# A nanobody against a DUF218 domain-containing protein

The site on this target, a DUF218 domain-containing protein from the Patescibacteria group, mixes nonpolar side chains with charges of both signs across helices and loops. A binder has to cover the nonpolar surface while compensating any polar group it takes out of water. The binder here is a 116-residue nanobody (VHH). All structures and binding effects are computed predictions, with no experimental measurement behind them.

Target sequence: MTPREKFIALVSNDTLEKADAIIILEGDLLVRVPEGARLYKEGWAPIVVISGGDTDQPAYAVPASQMLPALLKEGVPREAVILEEKSQNTRDQAVEIMKLARERGWKSIILVASHYHQYRAFLTFLKAMREAGLELALISAPVRDLRWWEKTGRGLRIDNFATELKKIDKYREEQGHVASYEEGIQYLQWKESQRSARKNS

Starting nanobody: EVQLVESGGGLVQAGGSLRLFCAASGFTVSSYLMAWLRQAPGKRREWVALIEPDGSAYYADSVKDRFTISRDNAKNTVSLQMNSLKPEDTAIYFCARGTYTRLDLWGQGTQVTVSS

The predicted pose of the binder on its target:
Amino acid sequence: MTPREKFIALVSNDTLEKADAIIILEGDLLVRVPEGARLYKEGWAPIVVISGGDTDQPAYAVPASQMLPALLKEGVPREAVILEEKSQNTRDQAVEIMKLARERGWKSIILVASHYHQYRAFLTFLKAMREAGLELALISAPVRDLRWWEKTGRGLRIDNFATELKKIDKYREEQGHVASYEEGIQYLQWKESQRSARKNS
Amino acid sequence: EVQLVESGGGLVQAGGSLRLFCAASGFTVSSYLMAWLRQAPGKRREWVALIEPDGSAYYADSVKDRFTISRDNAKNTVSLQMNSLKPEDTAIYFCARGTYTRLDLWGQGTQVTVSS
Repeated sequence: MTPREKFIALVSNDTLEKADAIIILEGDLLVRVPEGARLYKEGWAPIVVISGGDTDQPAYAVPASQMLPALLKEGVPREAVILEEKSQNTRDQAVEIMKLARERGWKSIILVASHYHQYRAFLTFLKAMREAGLELALISAPVRDLRWWEKTGRGLRIDNFATELKKIDKYREEQGHVASYEEGIQYLQWKESQRSARKNS
Repeated sequence: EVQLVESGGGLVQAGGSLRLFCAASGFTVSSYLMAWLRQAPGKRREWVALIEPDGSAYYADSVKDRFTISRDNAKNTVSLQMNSLKPEDTAIYFCARGTYTRLDLWGQGTQVTVSS
């Protein structure tokens, strides 16, 4: 099994645990909002961040300010919500969230994106976390009930997944903004070992 | 045969009002997310307002309390009431249909020009 195959399996099936914040990434219009709201209402974190500013891709993304009313409608109180509105891409989102994590003293965050995007998002956040000198529990919680054969503003989700895999390699090699699959696997193995140690605390 | 056609654009003085209309054919507007977006010269297309099938409406901060999106199911239209217009509201306004996942149908747009 390739490192990529291992990484995909691990991020798709990460163990949910209580965290300091739920991070909903802009994209797929409003699709990600109900999952972030569900996690909040089930008590997985006391704070929900909506991350994403203006976009050059309005056919399939709305800014955080337009996602907010949908989140409130799902029953998340306004005082629990932080808007991160500066980011223009996944790299920016990761950097801005690490700033928030440092400022707030967060030790753990739950990352919510569409299932096809979760992998690049995770590796981008992992890279930014390491660059910031932070050591967080980064928990993967992709939106689960999305159709793979549904057409989004970026095409079918199954085809978007193929594009995401190409972007992981490209952005790692050209920009260094995305961690490797091997780094992701090593992080997830480390995280699991820490979770076992913390189970008795 | 599925299409959206915008109307009601034009020239208006700052502080004035306009009402845009979006006529839908080939589908029922109440079954979809319906939206207004706008594009000013040299800028990205941006969200203005959206209305969900259940009637919940959402607005960009820049137009909140000045613009109202509404739907007339009997006429199969969506409208945008624009009050207290500012020169920065000058743009081509597009009506769009979508699902929770994407916008999949667009009109050709209608020009709104707000003079100072």

Numbering is sequential along each chain and follows no antibody scheme. Each trial changes the current lead, the best design so far, and is compared with it. The first lead is the starting nanobody, which has no reliable modelled position on the target.

## The CDR2 and CDR3 loops

Trial 1, Tyr58→Asn + Leu103→Asp, ranks lower than the starting nanobody. It trades an aromatic ring in CDR2 for a small amide, and a nonpolar CDR3 side chain for an acid. Neither design is placed reliably, so contacts cannot explain the result.

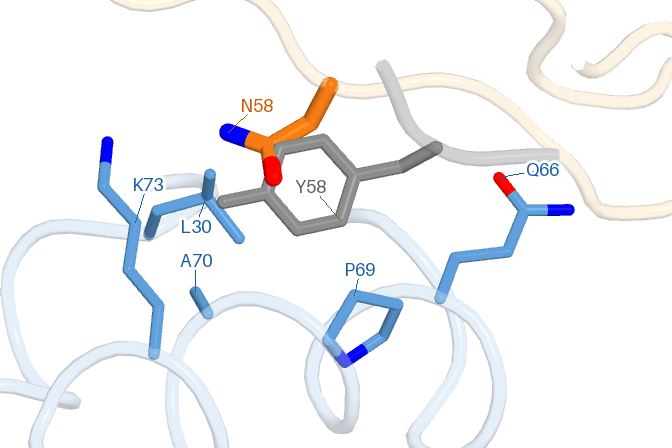
Tyr58→Asn, with the old side chain in gray, the new one in orange, and target Leu30, Gln66, Pro69, Ala70 and Lys73 in blue. The close-ups each come from a single predicted structure, whose polar contacts are dashed; the text goes by what most predictions agree on, which may be fewer bonds.

In trial 2, Glu52→Pro + Thr101→Ile is computed to be unfavorable. Proline removes a charge and restricts the CDR2 backbone, while isoleucine takes a hydroxyl out of CDR3. The binding geometry stays uncertain, and either change could be responsible.

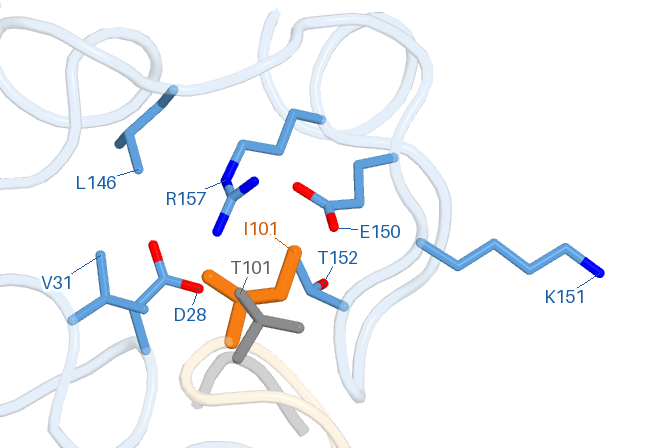
Thr101→Ile, with target residues including Asp28, Val31, Glu150 and Arg157.

Predicted affinity is lower with Leu50→Met + Tyr58→Glu in trial 3. CDR2 gains a more flexible nonpolar chain at one position and exchanges a ring for a negative charge at the other. There is no dependable complex from which to read a cause.

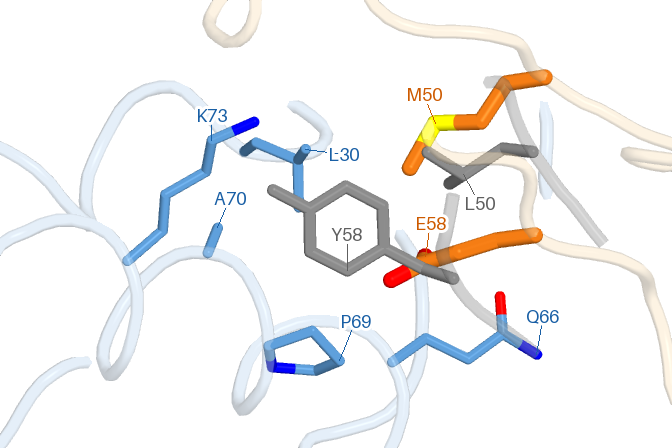
Leu50→Met + Tyr58→Glu, with target Leu30, Gln66, Pro69, Ala70 and Lys73.

Trial 4, Leu50→Phe + Ser56→Asn, is predicted to be harmful. Both changes enlarge CDR2 side chains, and the nanobody still finds no clear seat on the target.

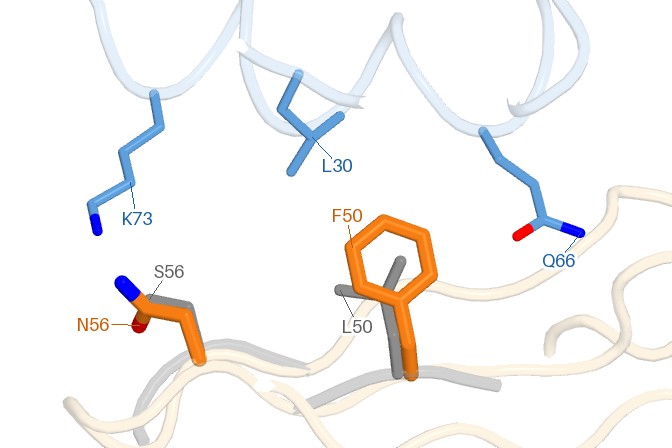
Leu50→Phe + Ser56→Asn, with target Leu30, Gln66 and Lys73.

Asp54→Glu + Thr101→Val, in trial 5, is expected to reduce affinity. The first change lengthens a CDR2 acid, and the second swaps a CDR3 hydroxyl for a methyl group. Placement remains unresolved, as does the reason for the loss.

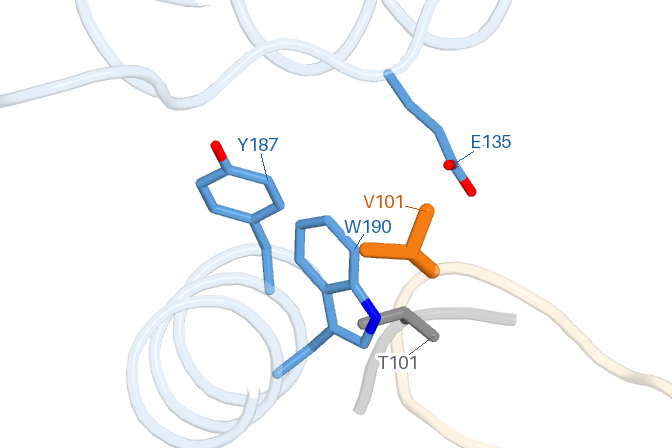
Thr101→Val, with the old binder laid onto the new pose and target Glu135, Tyr187 and Trp190.

## The loop tyrosines and their neighbours

Trial 6 makes the single change Tyr100→Glu, which ranks lower. In this background an acid does less well than the aromatic ring in CDR3, though no trustworthy contacts show why.

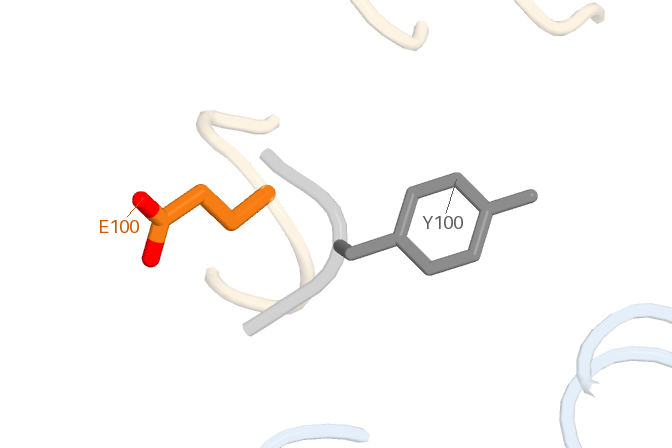
Tyr100→Glu, with the old binder laid onto the new pose and no target residue close enough to draw.

Ser56→Arg is computed to be unfavorable in trial 7. A long, positively charged side chain replaces a small polar one in CDR2, without settling the nanobody into a defined orientation.

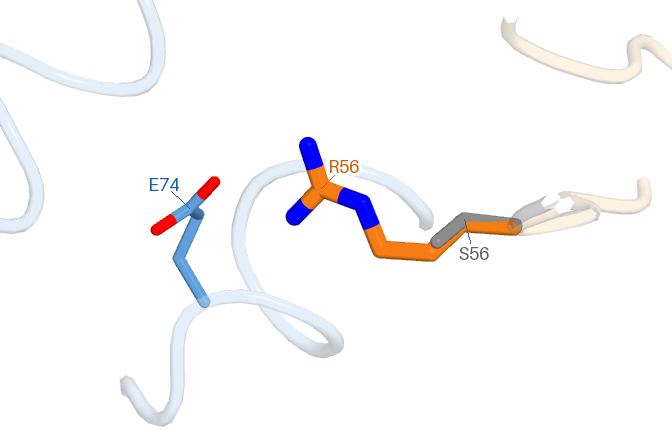
Ser56→Arg, with the old binder laid onto the new pose and target Glu74.

In trial 8, Tyr58→Phe + Arg102→Leu lowers predicted affinity. Removing a hydroxyl from CDR2 and a charge from CDR3 makes both loops more hydrophobic, but how they meet the target remains unclear.

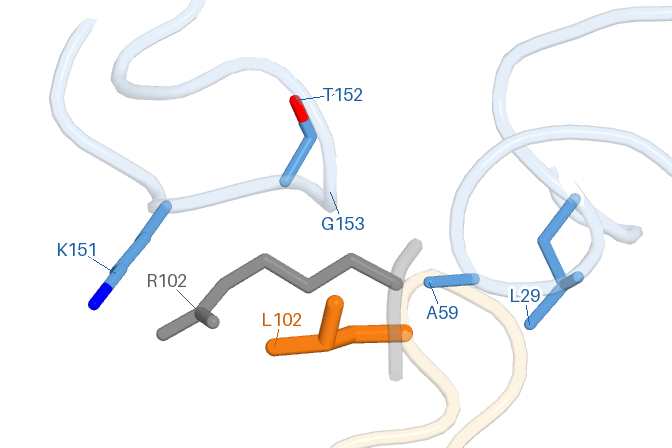
Arg102→Leu, with target Leu29, Ala59, Lys151, Thr152 and Gly153.

Trial 9, Thr99→Ile + Leu103→Phe, is predicted to be harmful. Both changes add nonpolar bulk to CDR3, and the modelled complex is too uncertain to interpret.

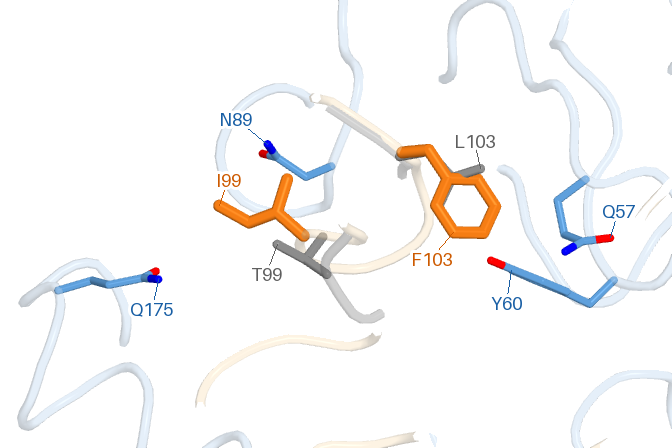
Thr99→Ile + Leu103→Phe, with the old binder laid onto the new pose and target Gln57, Tyr60, Asn89 and Gln175.

Tyr58→Phe alone, in trial 10, ranks lower. Only the ring's hydroxyl is removed, which suggests that it has some value, although no partner for it can be identified. The starting nanobody remains the current lead.

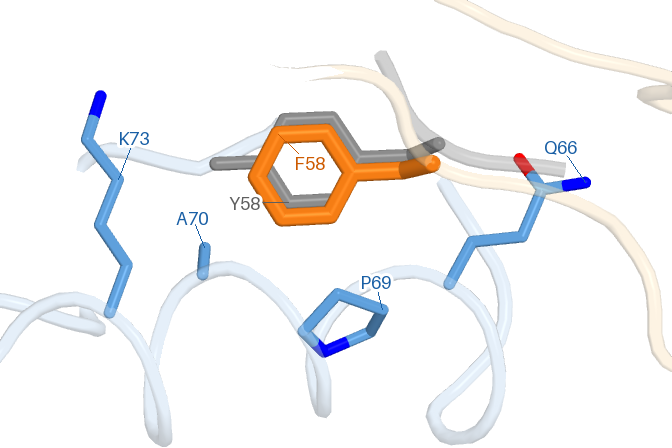
Tyr58→Phe, with target Gln66, Pro69, Ala70 and Lys73.

Trial 11, Tyr59→Ser + Thr101→Ser, ranks higher and becomes the current lead. The nanobody now takes a well-defined position. Its Ser101, in CDR3, hydrogen-bonds to target Glu150 and Arg157, while Ser59 in CDR2 makes no lasting contact with the target.

A hydroxyl can both donate and accept hydrogen bonds, which suits a spot between an acid and a base. Threonine also has one, so serine's advantage may lie in its smaller size. Removing Tyr59 could also help indirectly, and the trial does not separate the two changes.

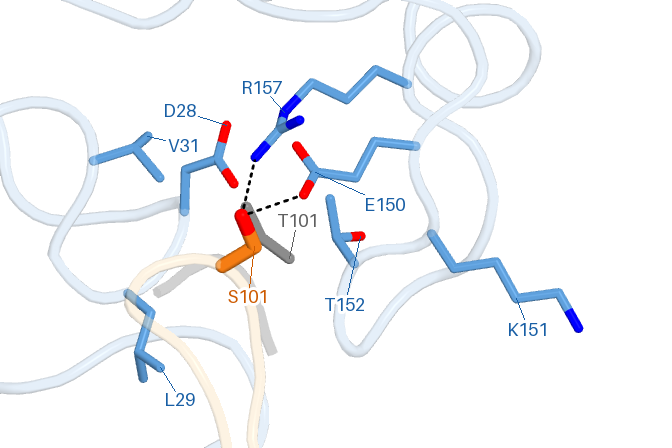
Thr101→Ser, with target residues including Asp28, Val31, Glu150 and Arg157.

Ser56→Pro + Thr99→Val is expected to reduce affinity in trial 12. In the current lead, Ser56 rests against target Lys73 and Thr99 only grazes target Leu29. With both hydroxyls removed, the defined placement disappears. Proline may distort CDR2, but valine cannot be ruled out as the cause, and neither is kept.

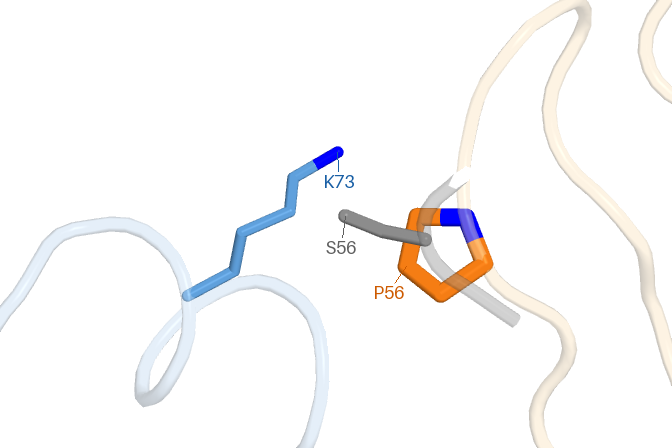
Ser56→Pro, with target Lys73.

## CDR3 positions 101 to 103

In trial 13, Arg102→Tyr is computed to be favorable and is carried forward. The arginine lies against target Lys151, Thr152 and Gly153 and hydrogen-bonds to the Lys151 backbone. Tyrosine gives up Lys151 but keeps the other two contacts. The nanobody framework also gains contacts, with Arg44 meeting target Thr55 and Trp106 meeting target Ala59.

Glycine leaves the target's backbone exposed, offering a surface that a flat ring can cover. That fit and the added framework packing plausibly outweigh the lost hydrogen bond.

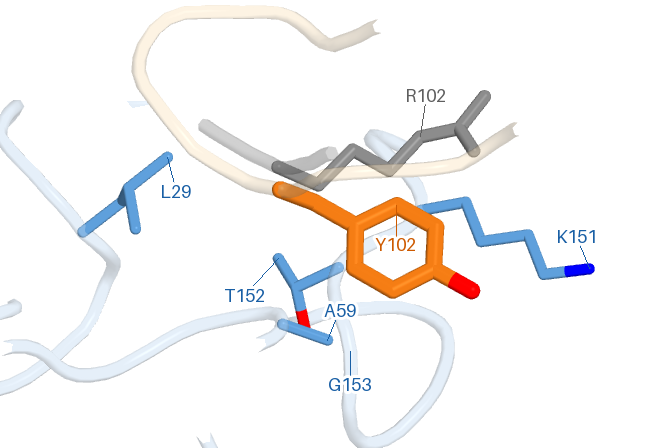
Arg102→Tyr, with target Leu29, Ala59, Lys151, Thr152 and Gly153.

Trial 14, Ser101→Asp + Leu103→Phe, ranks far lower. In the current lead, Ser101 bonds to target Glu150 and Arg157, while Leu103 touches target Leu29 and Ala59 and forms a backbone-to-backbone hydrogen bond with Ala59. The variant can no longer be placed with any certainty.

Aspartate could pair with target Arg157, but it lacks serine's donor group and would bring negative charge close to target Glu150. Phenylalanine may be too large for the leucine's space. Either or both could account for the drop.

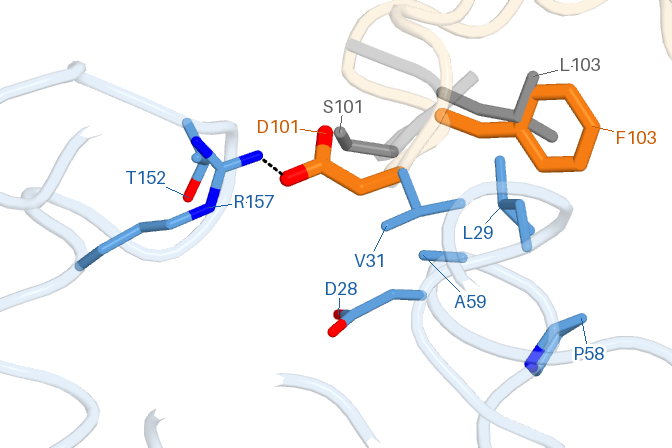
Ser101→Asp + Leu103→Phe, with target residues including Asp28, Leu29, Ala59 and Arg157.

With Leu103→Ile in trial 15, predicted affinity is lower. Isoleucine keeps the backbone hydrogen bond and the packing at target Ala59, but loses target Leu29. The framework contacts from Arg44 to target Thr55 and from Trp106 to target Ala59 also go.

These side chains are isomers, so the result points to shape. Isoleucine branches closer to the backbone, which may keep it from reaching the same surface. Leu103 stays.

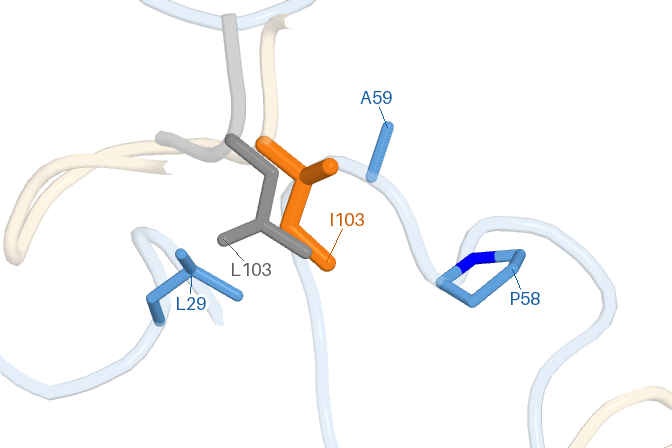
Leu103→Ile, with target Leu29, Pro58 and Ala59.

## CDR2 position 58 and the middle of CDR3

Trial 16, Tyr58→Trp + Tyr100→Glu, is expected to enhance affinity greatly, and both changes enter the current lead. Tyr58 touches only target Pro69. Trp58 spreads across target Leu30, Pro69 and Ala70 and hydrogen-bonds to the backbone of Gln66. Its indole offers a broad nonpolar face and an NH donor, both suited to this helical patch.

Position 100 loses its packing and backbone hydrogen bond with target Leu30. The new glutamate forms a salt bridge with target Arg147, but also sits near the like charge of target Glu150.

The framework contacts shift as well. Binder Trp47 leaves target Gln66, meets Pro63 and hydrogen-bonds to the backbone of Ala61. The backbone of binder Ala60 bonds to target Gln66, while binder Arg44 loses its bond to the backbone of target Asp54. This trial alone cannot divide the gain between the two changes.

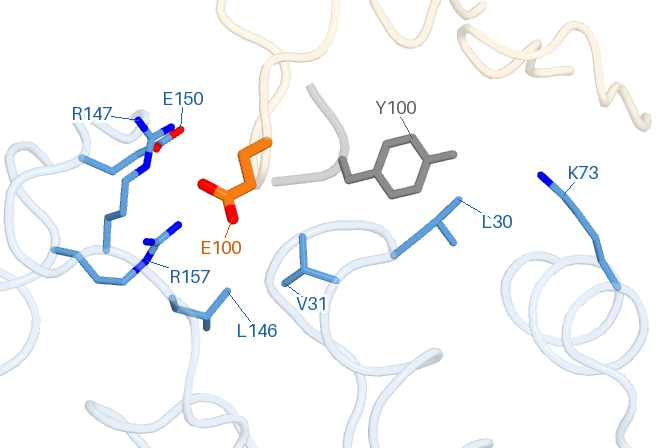
Tyr100→Glu, with target residues including Leu30, Arg147, Glu150 and Arg157.

In trial 17, Trp58→Tyr is predicted to be harmful. Tyrosine still covers target Pro69 and Ala70, but loses Leu30 and the hydrogen bond to the Gln66 backbone. With Glu100 held constant, this isolates a benefit of tryptophan, probably from its greater reach and its donor group, and Trp58 is retained. The contribution of Glu100 remains open, since its poor showing in trial 6 belongs to a different background.

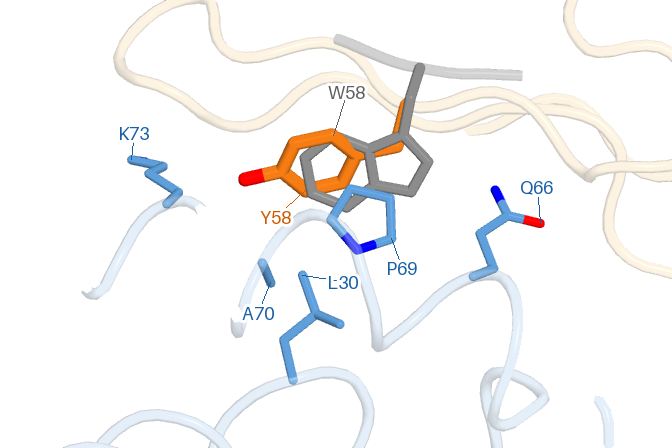
Trp58→Tyr, with target Leu30, Gln66, Pro69, Ala70 and Lys73.

Glu100→Gly + Tyr102→Trp ranks higher in trial 18, and both changes are kept. Glycine gives up the salt bridge to target Arg147, removes the charge near Glu150, and only brushes target Asp28, Leu29, Val31 and Glu150. Tyr102 by now covers target Ala59, Tyr60, Thr152 and Gly153, and tryptophan extends that coverage to Arg154. Elsewhere, binder Leu33 in CDR1 gains contact with target Leu30, and binder Ser56 loses a hydrogen bond to target Lys73.

The larger ring, relief of charge repulsion and the backbone freedom of glycine are all plausible sources of the gain, but none is tested separately.

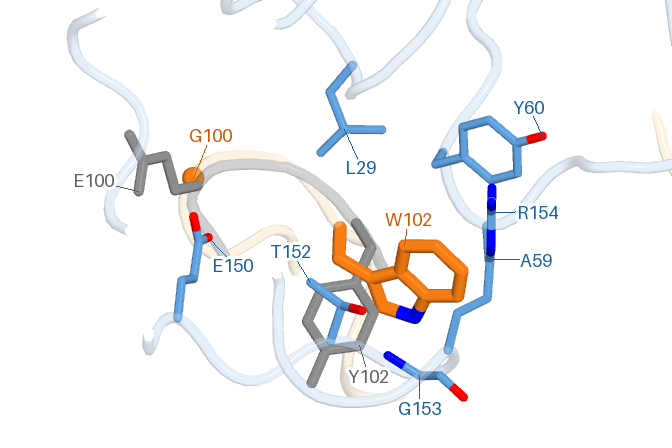
Glu100→Gly + Tyr102→Trp, with target residues including Ala59, Tyr60, Glu150, Gly153 and Arg154.

## The whole interface

The best design overall comes from trial 18. It carries Tyr58→Trp + Tyr59→Ser + Tyr100→Gly + Thr101→Ser + Arg102→Trp, ranks far higher than the starting nanobody, and has a confidently modelled interface.

Final nanobody: EVQLVESGGGLVQAGGSLRLFCAASGFTVSSYLMAWLRQAPGKRREWVALIEPDGSAWSADSVKDRFTISRDNAKNTVSLQMNSLKPEDTAIYFCARGTGSWLDLWGQGTQVTVSS

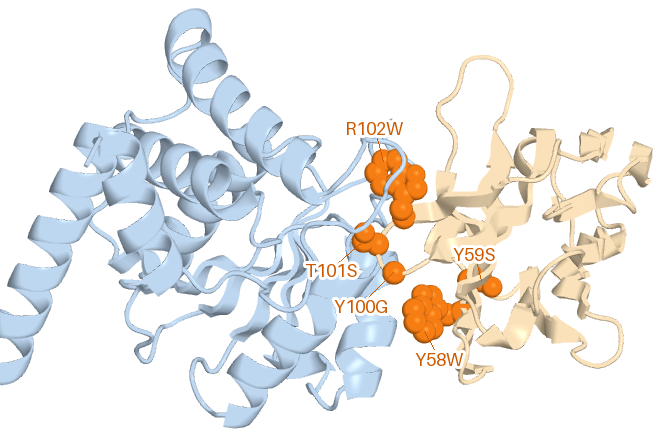
The final complex, with the target in pale blue, the binder in pale orange, and side chains that differ from the start as orange spheres.

The predictions favor broad aromatic side chains at two binder positions. Trp58 covers target Leu30, Pro69 and Ala70 and bonds to the Gln66 backbone, while a ring at 102 lies over target Thr152 and Gly153. They also favor leucine at 103, against target Leu29 and Ala59. The higher-ranked designs share a small hydroxyl side chain at 101, linking target Glu150 and Arg157, and the best has glycine at 100, though both arrive with a second change.

Unchanged residues complete the modelled interface. Binder Glu52 and Asp54 form salt bridges with target Lys73, and binder Leu33 meets target Leu30. Framework Arg44, Arg45, Trp47 and Trp106 line the target loop from Thr55 to Pro63.

The predictions disfavor smaller side chains at 58 and isoleucine at 103. With less certainty, because the evidence comes from paired changes, they also argue against proline at 52 or 56, an acidic or purely nonpolar side chain at 101, and aspartate or phenylalanine at 103.